# Fitting a minibinder to a putative ArsR family regulator

This site poses a problem of mixed chemistry: leucine, tryptophan and phenylalanine side chains lie among charged ones, so a binder must cover oily surface without stranding charges. The target is a putative ArsR family transcriptional regulator from Verrucomicrobiota, possibly one domain of it, and the binder has 79 residues. Every structure and outcome here is computed, and none is measured.

Target: MATKKVKADRCVTMLKALADEHRWDIVRTLLAESLSVSQLGERLGMPQPNVSKHLAILRAAGIVVTERVGKEVRGGIAAAFRAELSRNKNRLDLGCCSFDFNAARK

Starting binder: SPDLSPEEVRRIGTRILREEYGVTDEEEIRVAAEKLAEIWPNVAEAFREAGEADTVSPETILKIMAVFLRILIEIYRAQ

Structure prediction before any mutation:
């Protein structure tokens, strides 16, 4: 059960989490495939400690999940966030606001 | 409540886009500033209800929105 304040807290947290070019690059990459911290660092030219810090922020916002597989930490898009992206093909709904895009042109 | 008007949001948003982020296409600035004004009331209310209205200025909120909007639009257009 979500109160008005709880929804506002989620929205603000998510907005802050996504309003960074590095974190958005990570999200874009993970939308295509699940990757380890080392793979993300290599793909994006980003030091692994920075990747880990950004993943922690995205995890706290409910956008990504991480799990340890052997010696690696792998990141992926949280199922709830992926469902939100696909519910309306050209719209990202944060609860407090929505961003409509003409991305429907594919 | 002392909220920003759509005109004030467009004016501040235009300044941020042009001066802070270096956008030079005037039509792109106008369209983005219009979008900022459209979504501002909902975002401002969310920051207020989260208890952050006293710690985050309207201009800072608009900067966050402008970065987020520009990044999202650029990414979705590239698809």

Each variant is compared with the baseline, the best design so far. Swapped residues belong to the binder, and the residues they touch belong to the target.

## Isoleucine in place of Ala46, arginine in place of Ala78

Ala46, on binder helix 2, touches Ala8 and Cys96; Ala78, on helix 3, has no steady partner. What do larger side chains do?

Prediction: The variant comes out ahead and becomes the baseline. Ile46 keeps both partners, while Arg78 finds no lasting contact. Fuller nonpolar packing may help, but neither swap is tested alone.

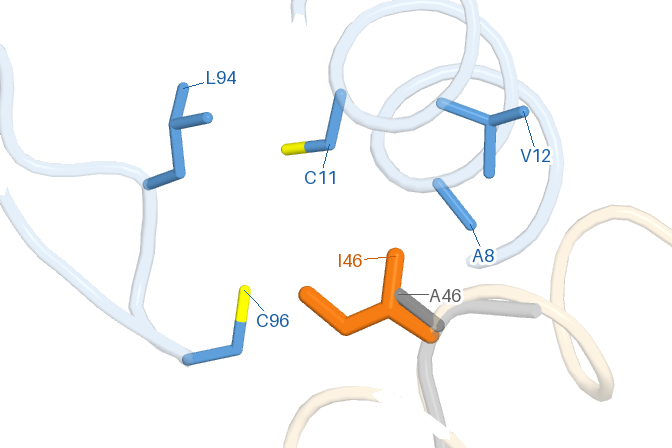
Isoleucine in place of Ala46 near target Ala8 and Cys96, with old side chain gray, new orange and target residues blue. Each close-up shows one of several predicted models, with close polar atoms joined by dashes; only those that persist from model to model count as bonds in the text.

## Leucine in place of Val67

Val67, on helix 3, rests against Ala19. Does one more carbon matter?

Prediction: Predicted affinity increases, and Leu67 is carried forward. It reaches Trp24 as well as Ala19, and the binder shifts, bringing its Glu28, Val31 and Ala32 against target Phe101. Reaching the broad tryptophan ring plausibly contributes.

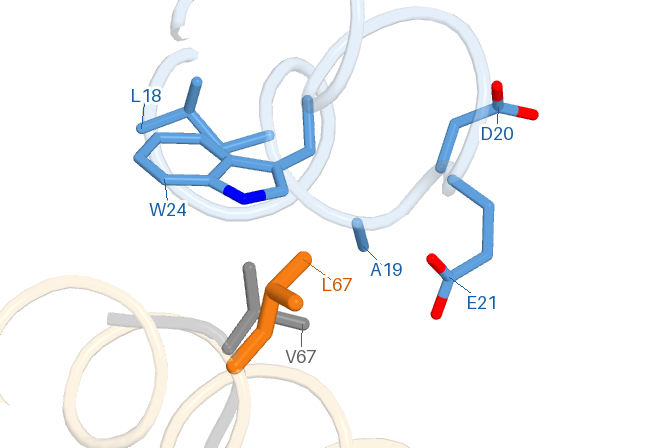
Leucine in place of Val67 near target Ala19 and Trp24, with the old binder laid onto the new pose.

## Leucine in place of Phe68, methionine in place of Leu72

On helix 3, Phe68 touches Leu15, Leu18, Leu92, Leu94 and Phe99; Leu72 touches Asn90 through Leu92 and Phe99 through Phe101. Can other nonpolar residues substitute?

Prediction: The variant is predicted to bind worse. In a shifted pose, Leu68 retains only Leu18 and Leu92, and Met72 only Leu92. Thinner hydrophobic packing is the likely cost.

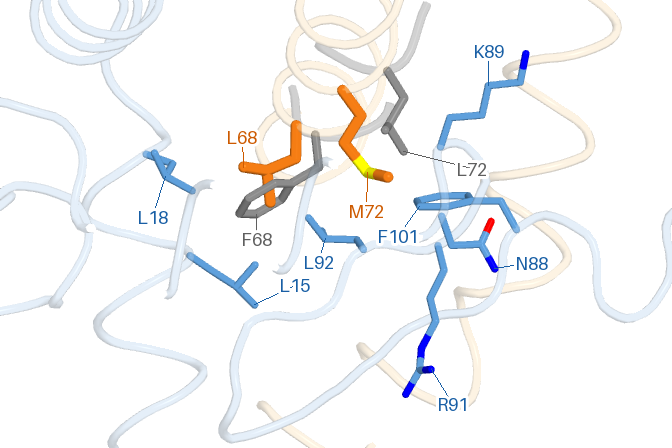
Leucine in place of Phe68 and methionine in place of Leu72, near target Leu15, Leu18 and Leu92.

## Alanine in place of Ile46

Ile46 now lies against Ala8, Cys11 and Cys96. What follows from trimming it?

Prediction: The swap is predicted to destabilize the complex greatly. Ala46 misses Cys11, the pose moves, and binder residues 28, 31 and 32 leave target Phe101. Isoleucine may help brace this particular arrangement.

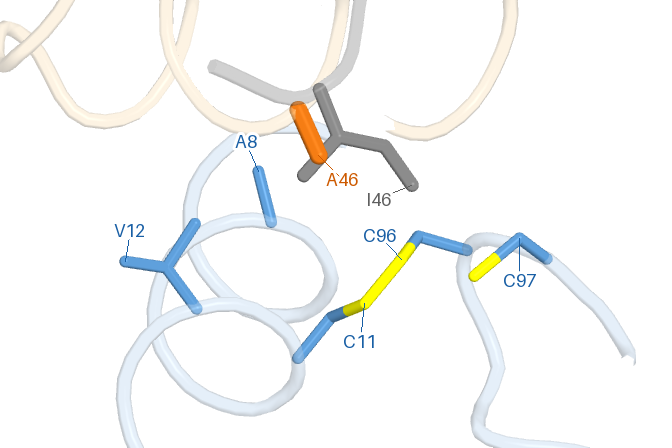
Alanine in place of Ile46, near target Ala8, Cys11 and Cys96.

## Tyrosine in place of Val43, glutamate in place of Leu67

Val43, on helix 2, grazes Leu15, Cys97 and Phe99; Leu67 covers Ala19 and Trp24. How do polar groups fare here?

Prediction: The pair is predicted to be severely damaging, and no reliable pose emerges. Tyrosine may crowd the interface, or glutamate may bury a charge against nonpolar surface.

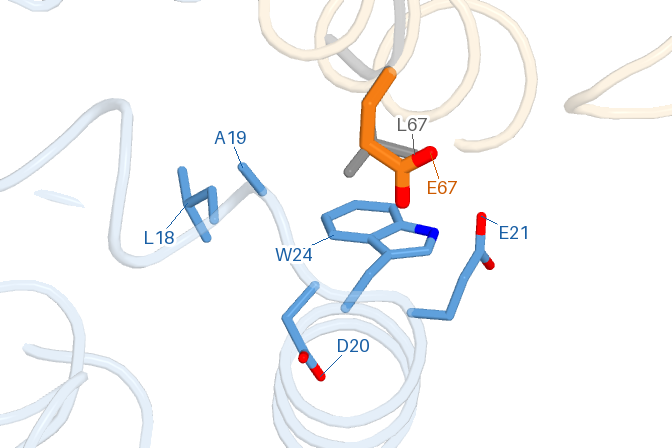
Glutamate in place of Leu67 near target Ala19 and Trp24, overlaid on the earlier design's pose.

## Alanine in place of Ile46, lysine in place of Ala66

Ile46 touches Ala8, Cys11 and Cys96, while Ala66, on helix 3, has no steady partner. What happens when both change?

Prediction: The variant is predicted to bind better and becomes the baseline. The binder repositions, with Ala46 on Cys11 and Cys96 and its Lys63 on Ala19. Since Ala46 alone fares badly, Lys66 makes the difference, yet it has no stable target contact. The contacts do not explain this reversal.

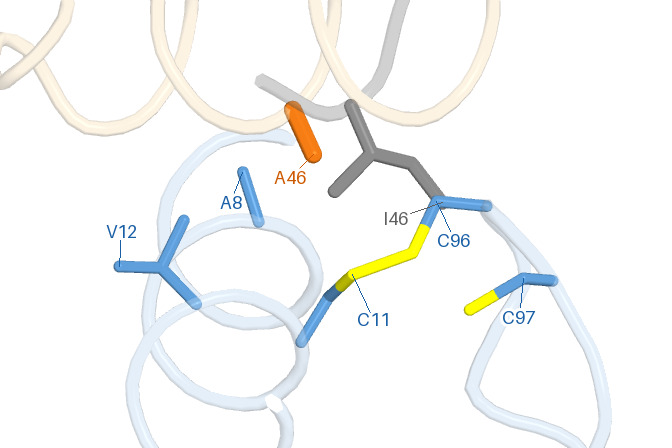
Alanine in place of Ile46, beside target Cys11 and Cys96.

## Aspartate in place of Glu49, alanine in place of Arg78

Glu49, on helix 2, forms a salt bridge with Lys4; Arg78 brushes Ala103 and Ala104. Does shortening them matter?

Prediction: The swaps are predicted to be tolerated, without gain, so the baseline stays. Asp49 preserves the bridge, and Ala78 gives up only marginal contacts.

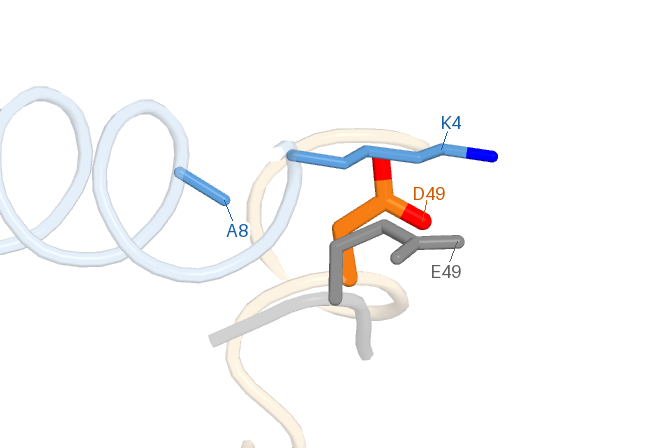
Aspartate in place of Glu49, near target Lys4 and Ala8.

## Phenylalanine in place of Leu72, lysine in place of Ile75 and Arg78

In the current pose, Leu72 and Ile75 have no steady partners, and Arg78 only skims Ala103 and Ala104. What does reworking the end of helix 3 do?

Prediction: The trio is predicted to be advantageous and is carried forward. Phe72 and Lys78 make no lasting contact, and Lys75 sits near the like-charged Arg91. These contacts offer no explanation for the gain.

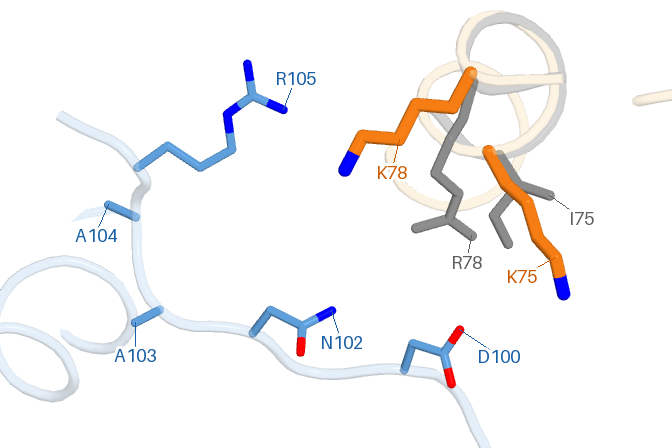
Lysine in place of Ile75 and Arg78, with target Asp100, Ala103 and Ala104.

## Isoleucine in place of Glu49, glutamine in place of Glu74

Glu49 now only grazes Lys4, Lys5 and Ala8; Glu74, on helix 3, forms a salt bridge with Arg28. What if both charges go?

Prediction: Predicted affinity decreases sharply. The pose shifts, Ile49 settles on Lys5 and Ala8, and Gln74 scarcely reaches Arg28. The broken bridge is a likely cause, though isoleucine may share the blame.

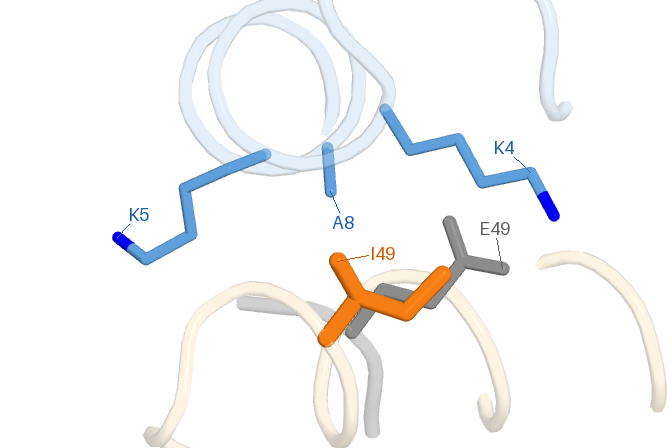
Isoleucine in place of Glu49, near target Lys4, Lys5 and Ala8.

## Leucine in place of Val43, arginine in place of Glu52, tyrosine in place of Arg70

Val43 touches Leu15, and Glu52, in a loop, pairs with Lys16. Arg70, on helix 3, lies on Trp24 and bridges to Asp25, close to Arg28. How does this combination fare?

Prediction: It comes out far behind, with no dependable pose. Arg52 could turn attraction to Lys16 into repulsion, but the three effects cannot be separated.

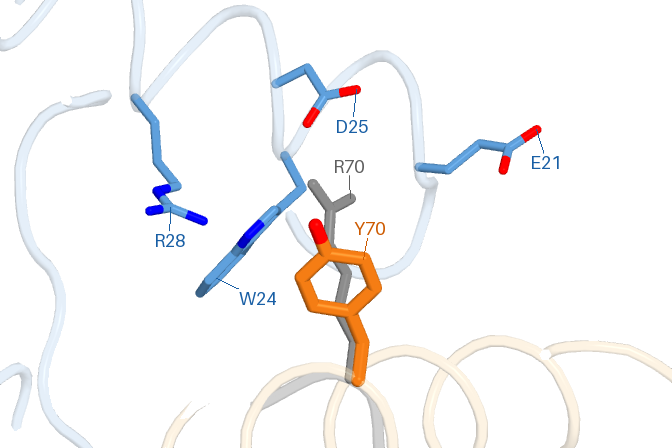
Tyrosine in place of Arg70 near target Trp24, Asp25 and Arg28, overlaid on the earlier design's pose.

## Methionine in place of Ala46, glutamine in place of Arg70 and Lys78

Ala46 touches Cys11 and Cys96, Arg70 engages Trp24 and Asp25, and Lys78 has no steady partner. What do these neutral replacements do?

Prediction: The variant is predicted to bind much worse. Met46 keeps only Cys11, and neither glutamine holds a contact. As the pose shifts, binder Asn42 loses its hydrogen bond to the Cys96 backbone and Val43 leaves Leu15. Methionine may push helix 2 away.

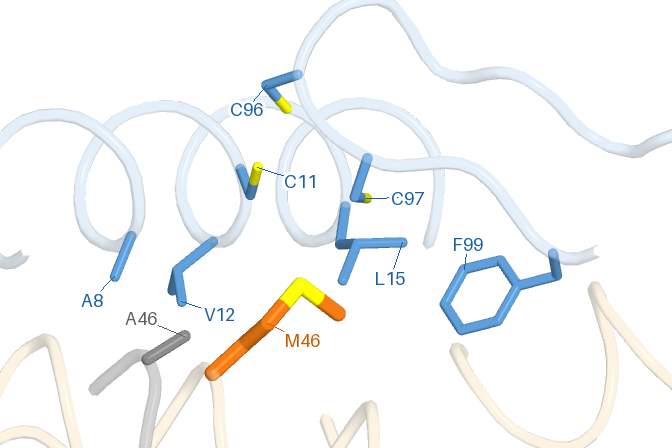
Methionine in place of Ala46, near target Cys11, Leu15 and Cys96.

## Glutamine in place of Glu49

Glu49 lightly touches Lys4, Lys5 and Ala8. Does its charge count?

Prediction: Predicted affinity is essentially unchanged, and the baseline stands. Gln49 makes the same faint contacts, suggesting that this charge contributes little.

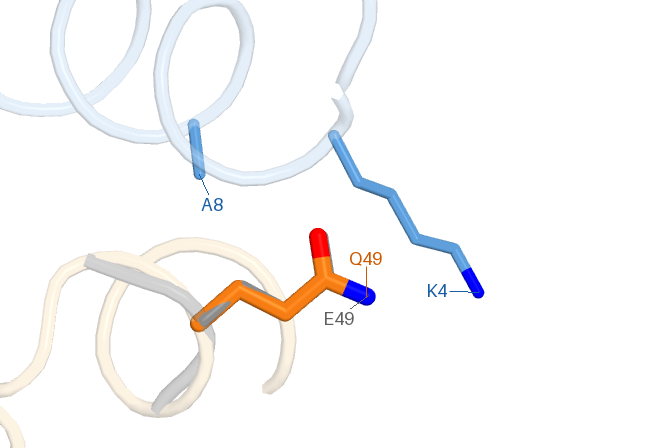
Glutamine in place of Glu49, near target Lys4 and Ala8.

## Aspartate in place of Glu49

What about a shorter acid at this same loose contact with Lys4, Lys5 and Ala8?

Prediction: The variant comes out level and is not adopted. Asp49 forms a salt bridge with Lys4, but an exposed ion pair may barely repay the cost of displacing water.

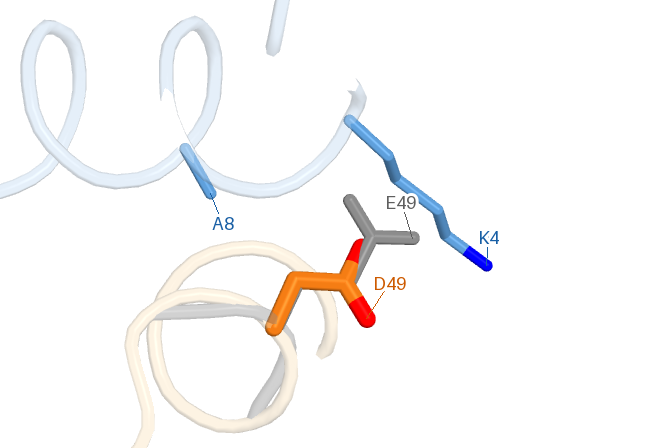
Aspartate in place of Glu49, beside target Lys4 and Ala8.

## Alanine in place of Lys63

Lys63, on helix 3, touches Ala19 and pairs with Asp20. What does cutting it back do?

Prediction: The swap is predicted to be tolerated, leaving the baseline in place. Ala63 still touches Ala19, so the lost salt bridge appears dispensable.

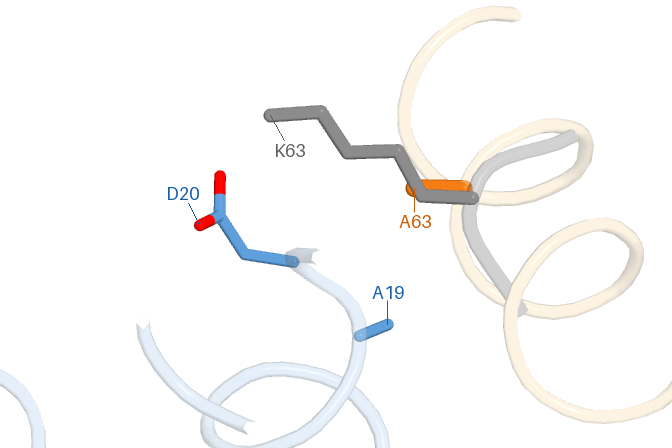
Alanine in place of Lys63, near target Ala19 and Asp20.

## Tyrosine in place of Leu67, leucine in place of Ile71

Leu67 contacts Leu18, Ala19 and Trp24; Ile71, one turn along, contacts Trp24 and Phe99. How does this patch respond to new shapes?

Prediction: The pair is predicted to destabilize the complex severely, and the pose becomes uncertain. Tyrosine may be too bulky here, though leucine's different branching could also matter.

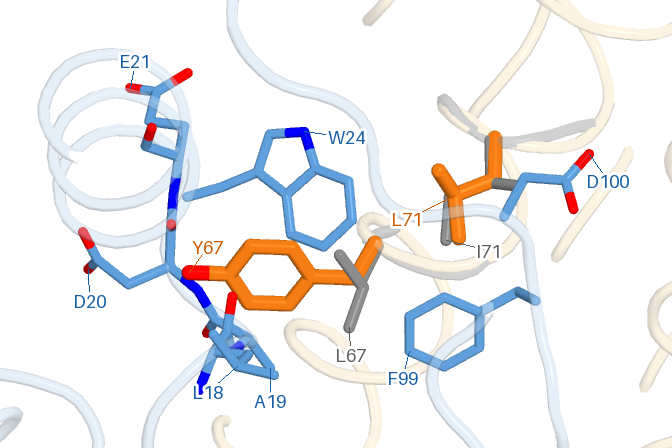
Tyrosine in place of Leu67 and leucine in place of Ile71 near target Trp24 and Phe99, overlaid on the earlier design's pose.

## Valine in place of Ala46, leucine in place of Phe68, tyrosine in place of Arg70

Ala46 meets Cys11 and Cys96, Phe68 spans Leu15, Cys97 and Phe99, and Arg70 engages Trp24 and Asp25. What does redistributing the bulk do?

Prediction: Predicted affinity decreases greatly. Tyr70 keeps Trp24 and hydrogen-bonds to Asp25, but Val46 retains only Cys96 and Leu68 only Phe99. Binder Asn42 loses its hydrogen bond and Val43 its Leu15 contact, suggesting that helix 2 loosens.

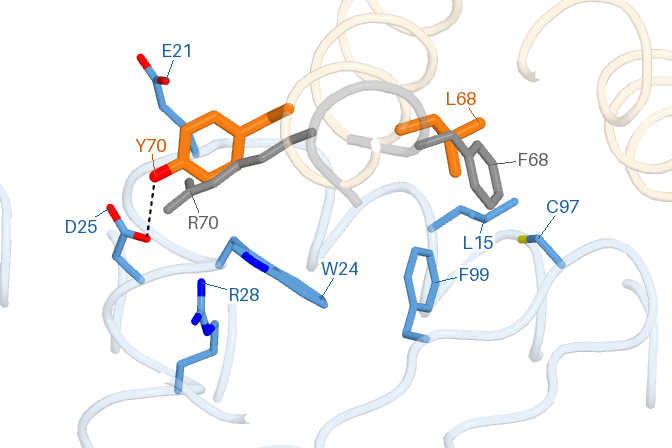
Leucine in place of Phe68 and tyrosine in place of Arg70, near target Leu15, Trp24, Asp25 and Phe99.

## Isoleucine in place of Thr60, leucine in place of Phe68, glutamate in place of Arg70

On helix 3, Thr60 touches Lys16, Phe68 covers Leu15, Cys97 and Phe99, and Arg70 sits by Trp24, Asp25 and Arg28. Where do these swaps lead?

Prediction: The variant comes out behind. Ile60 and Glu70 merely graze Lys16 and Trp24, respectively, and Leu68 again keeps only Phe99. Every variant with Leu68 loses ground, which suggests that the ring matters, although that swap never appears alone.

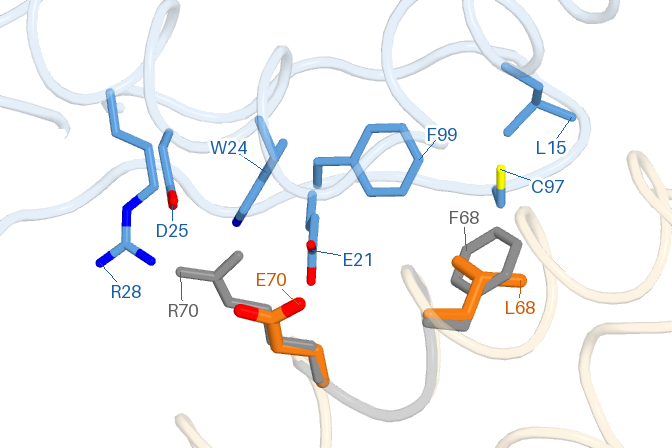
Leucine in place of Phe68 and glutamate in place of Arg70, near target Leu15, Trp24, Arg28 and Phe99.

## Leucine in place of Ala46, tryptophan in place of Glu52

Ala46 sits on Cys11 and Cys96, and Glu52 pairs with Lys16. What does extra hydrophobic surface bring?

Prediction: The swaps are predicted to be highly damaging. Leu46 moves to Ala8, Cys11 and Val12, and Trp52 hydrogen-bonds to Asp9. The shifted binder loses the Lys16 bridge and the contacts of its Ile39, Asn42 and Val43 with Cys97, the Cys96 backbone and Leu15, probably outweighing these additions.

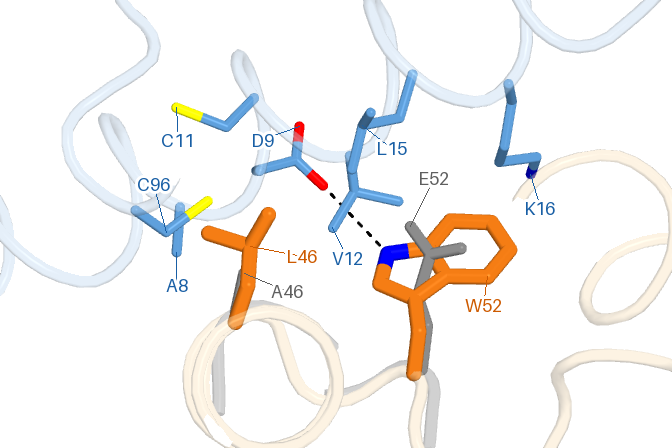
Leucine in place of Ala46 and tryptophan in place of Glu52, near target Asp9, Cys11, Val12 and Lys16.

## Methionine in place of Arg70, valine in place of Ile71

Both residues touch Trp24; Arg70 also bridges to Asp25 near Arg28, and Ile71 reaches Phe99. How do these replacements compare?

Prediction: The variant is predicted to bind about as well, and the baseline remains. Both keep their packing partners. Losing attraction to Asp25 may be offset by relieving repulsion from Arg28.

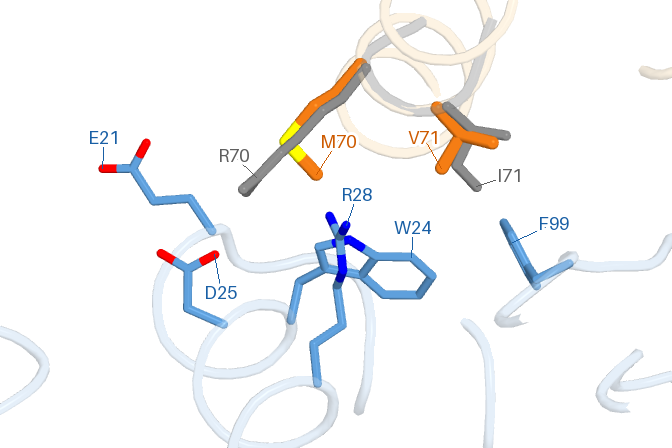
Methionine in place of Arg70 and valine in place of Ile71, near target Trp24, Asp25 and Phe99.

## What this target wants

The best design differs from the start by Lys66, Leu67, Phe72, Lys75 and Lys78. It is predicted to bind far better, with a confidently modelled interface.

Final binder: SPDLSPEEVRRIGTRILREEYGVTDEEEIRVAAEKLAEIWPNVAEAFREAGEADTVSPETILKIMKLFLRIFIEKYRKQ

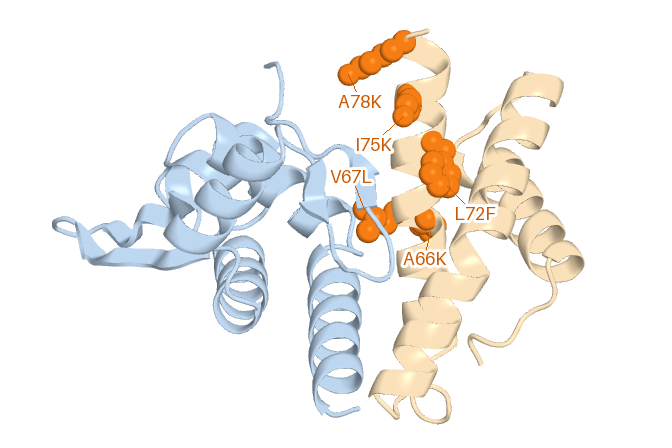
The final complex, with target pale blue, binder pale orange and side chains that differ from the start as orange spheres.

The predictions favor a nonpolar core on binder helix 3: Ile64 on target Leu15 and Ala19, Leu67 on Leu18, Ala19 and Trp24, Phe68 on Leu15, Cys97 and Phe99, and isoleucine or valine at 71 on Trp24 and Phe99. On helix 2, they favor compact Val43 and Ala46, with Asn42 bonded to the target's Cys96 backbone. The preference at 46 depends on context, since isoleucine beats alanine before Lys66 arrives.

At the rim, the predictions favor keeping binder Glu52 and Glu74 opposite target Lys16 and Arg28, whereas the charges at binder positions 49, 63 and 70 appear replaceable. They argue against charge or tyrosine at 67, shrinking Phe68, and enlarging 43 or 46 in the final pose, though these warnings and the case for the two glutamates rest on combined swaps.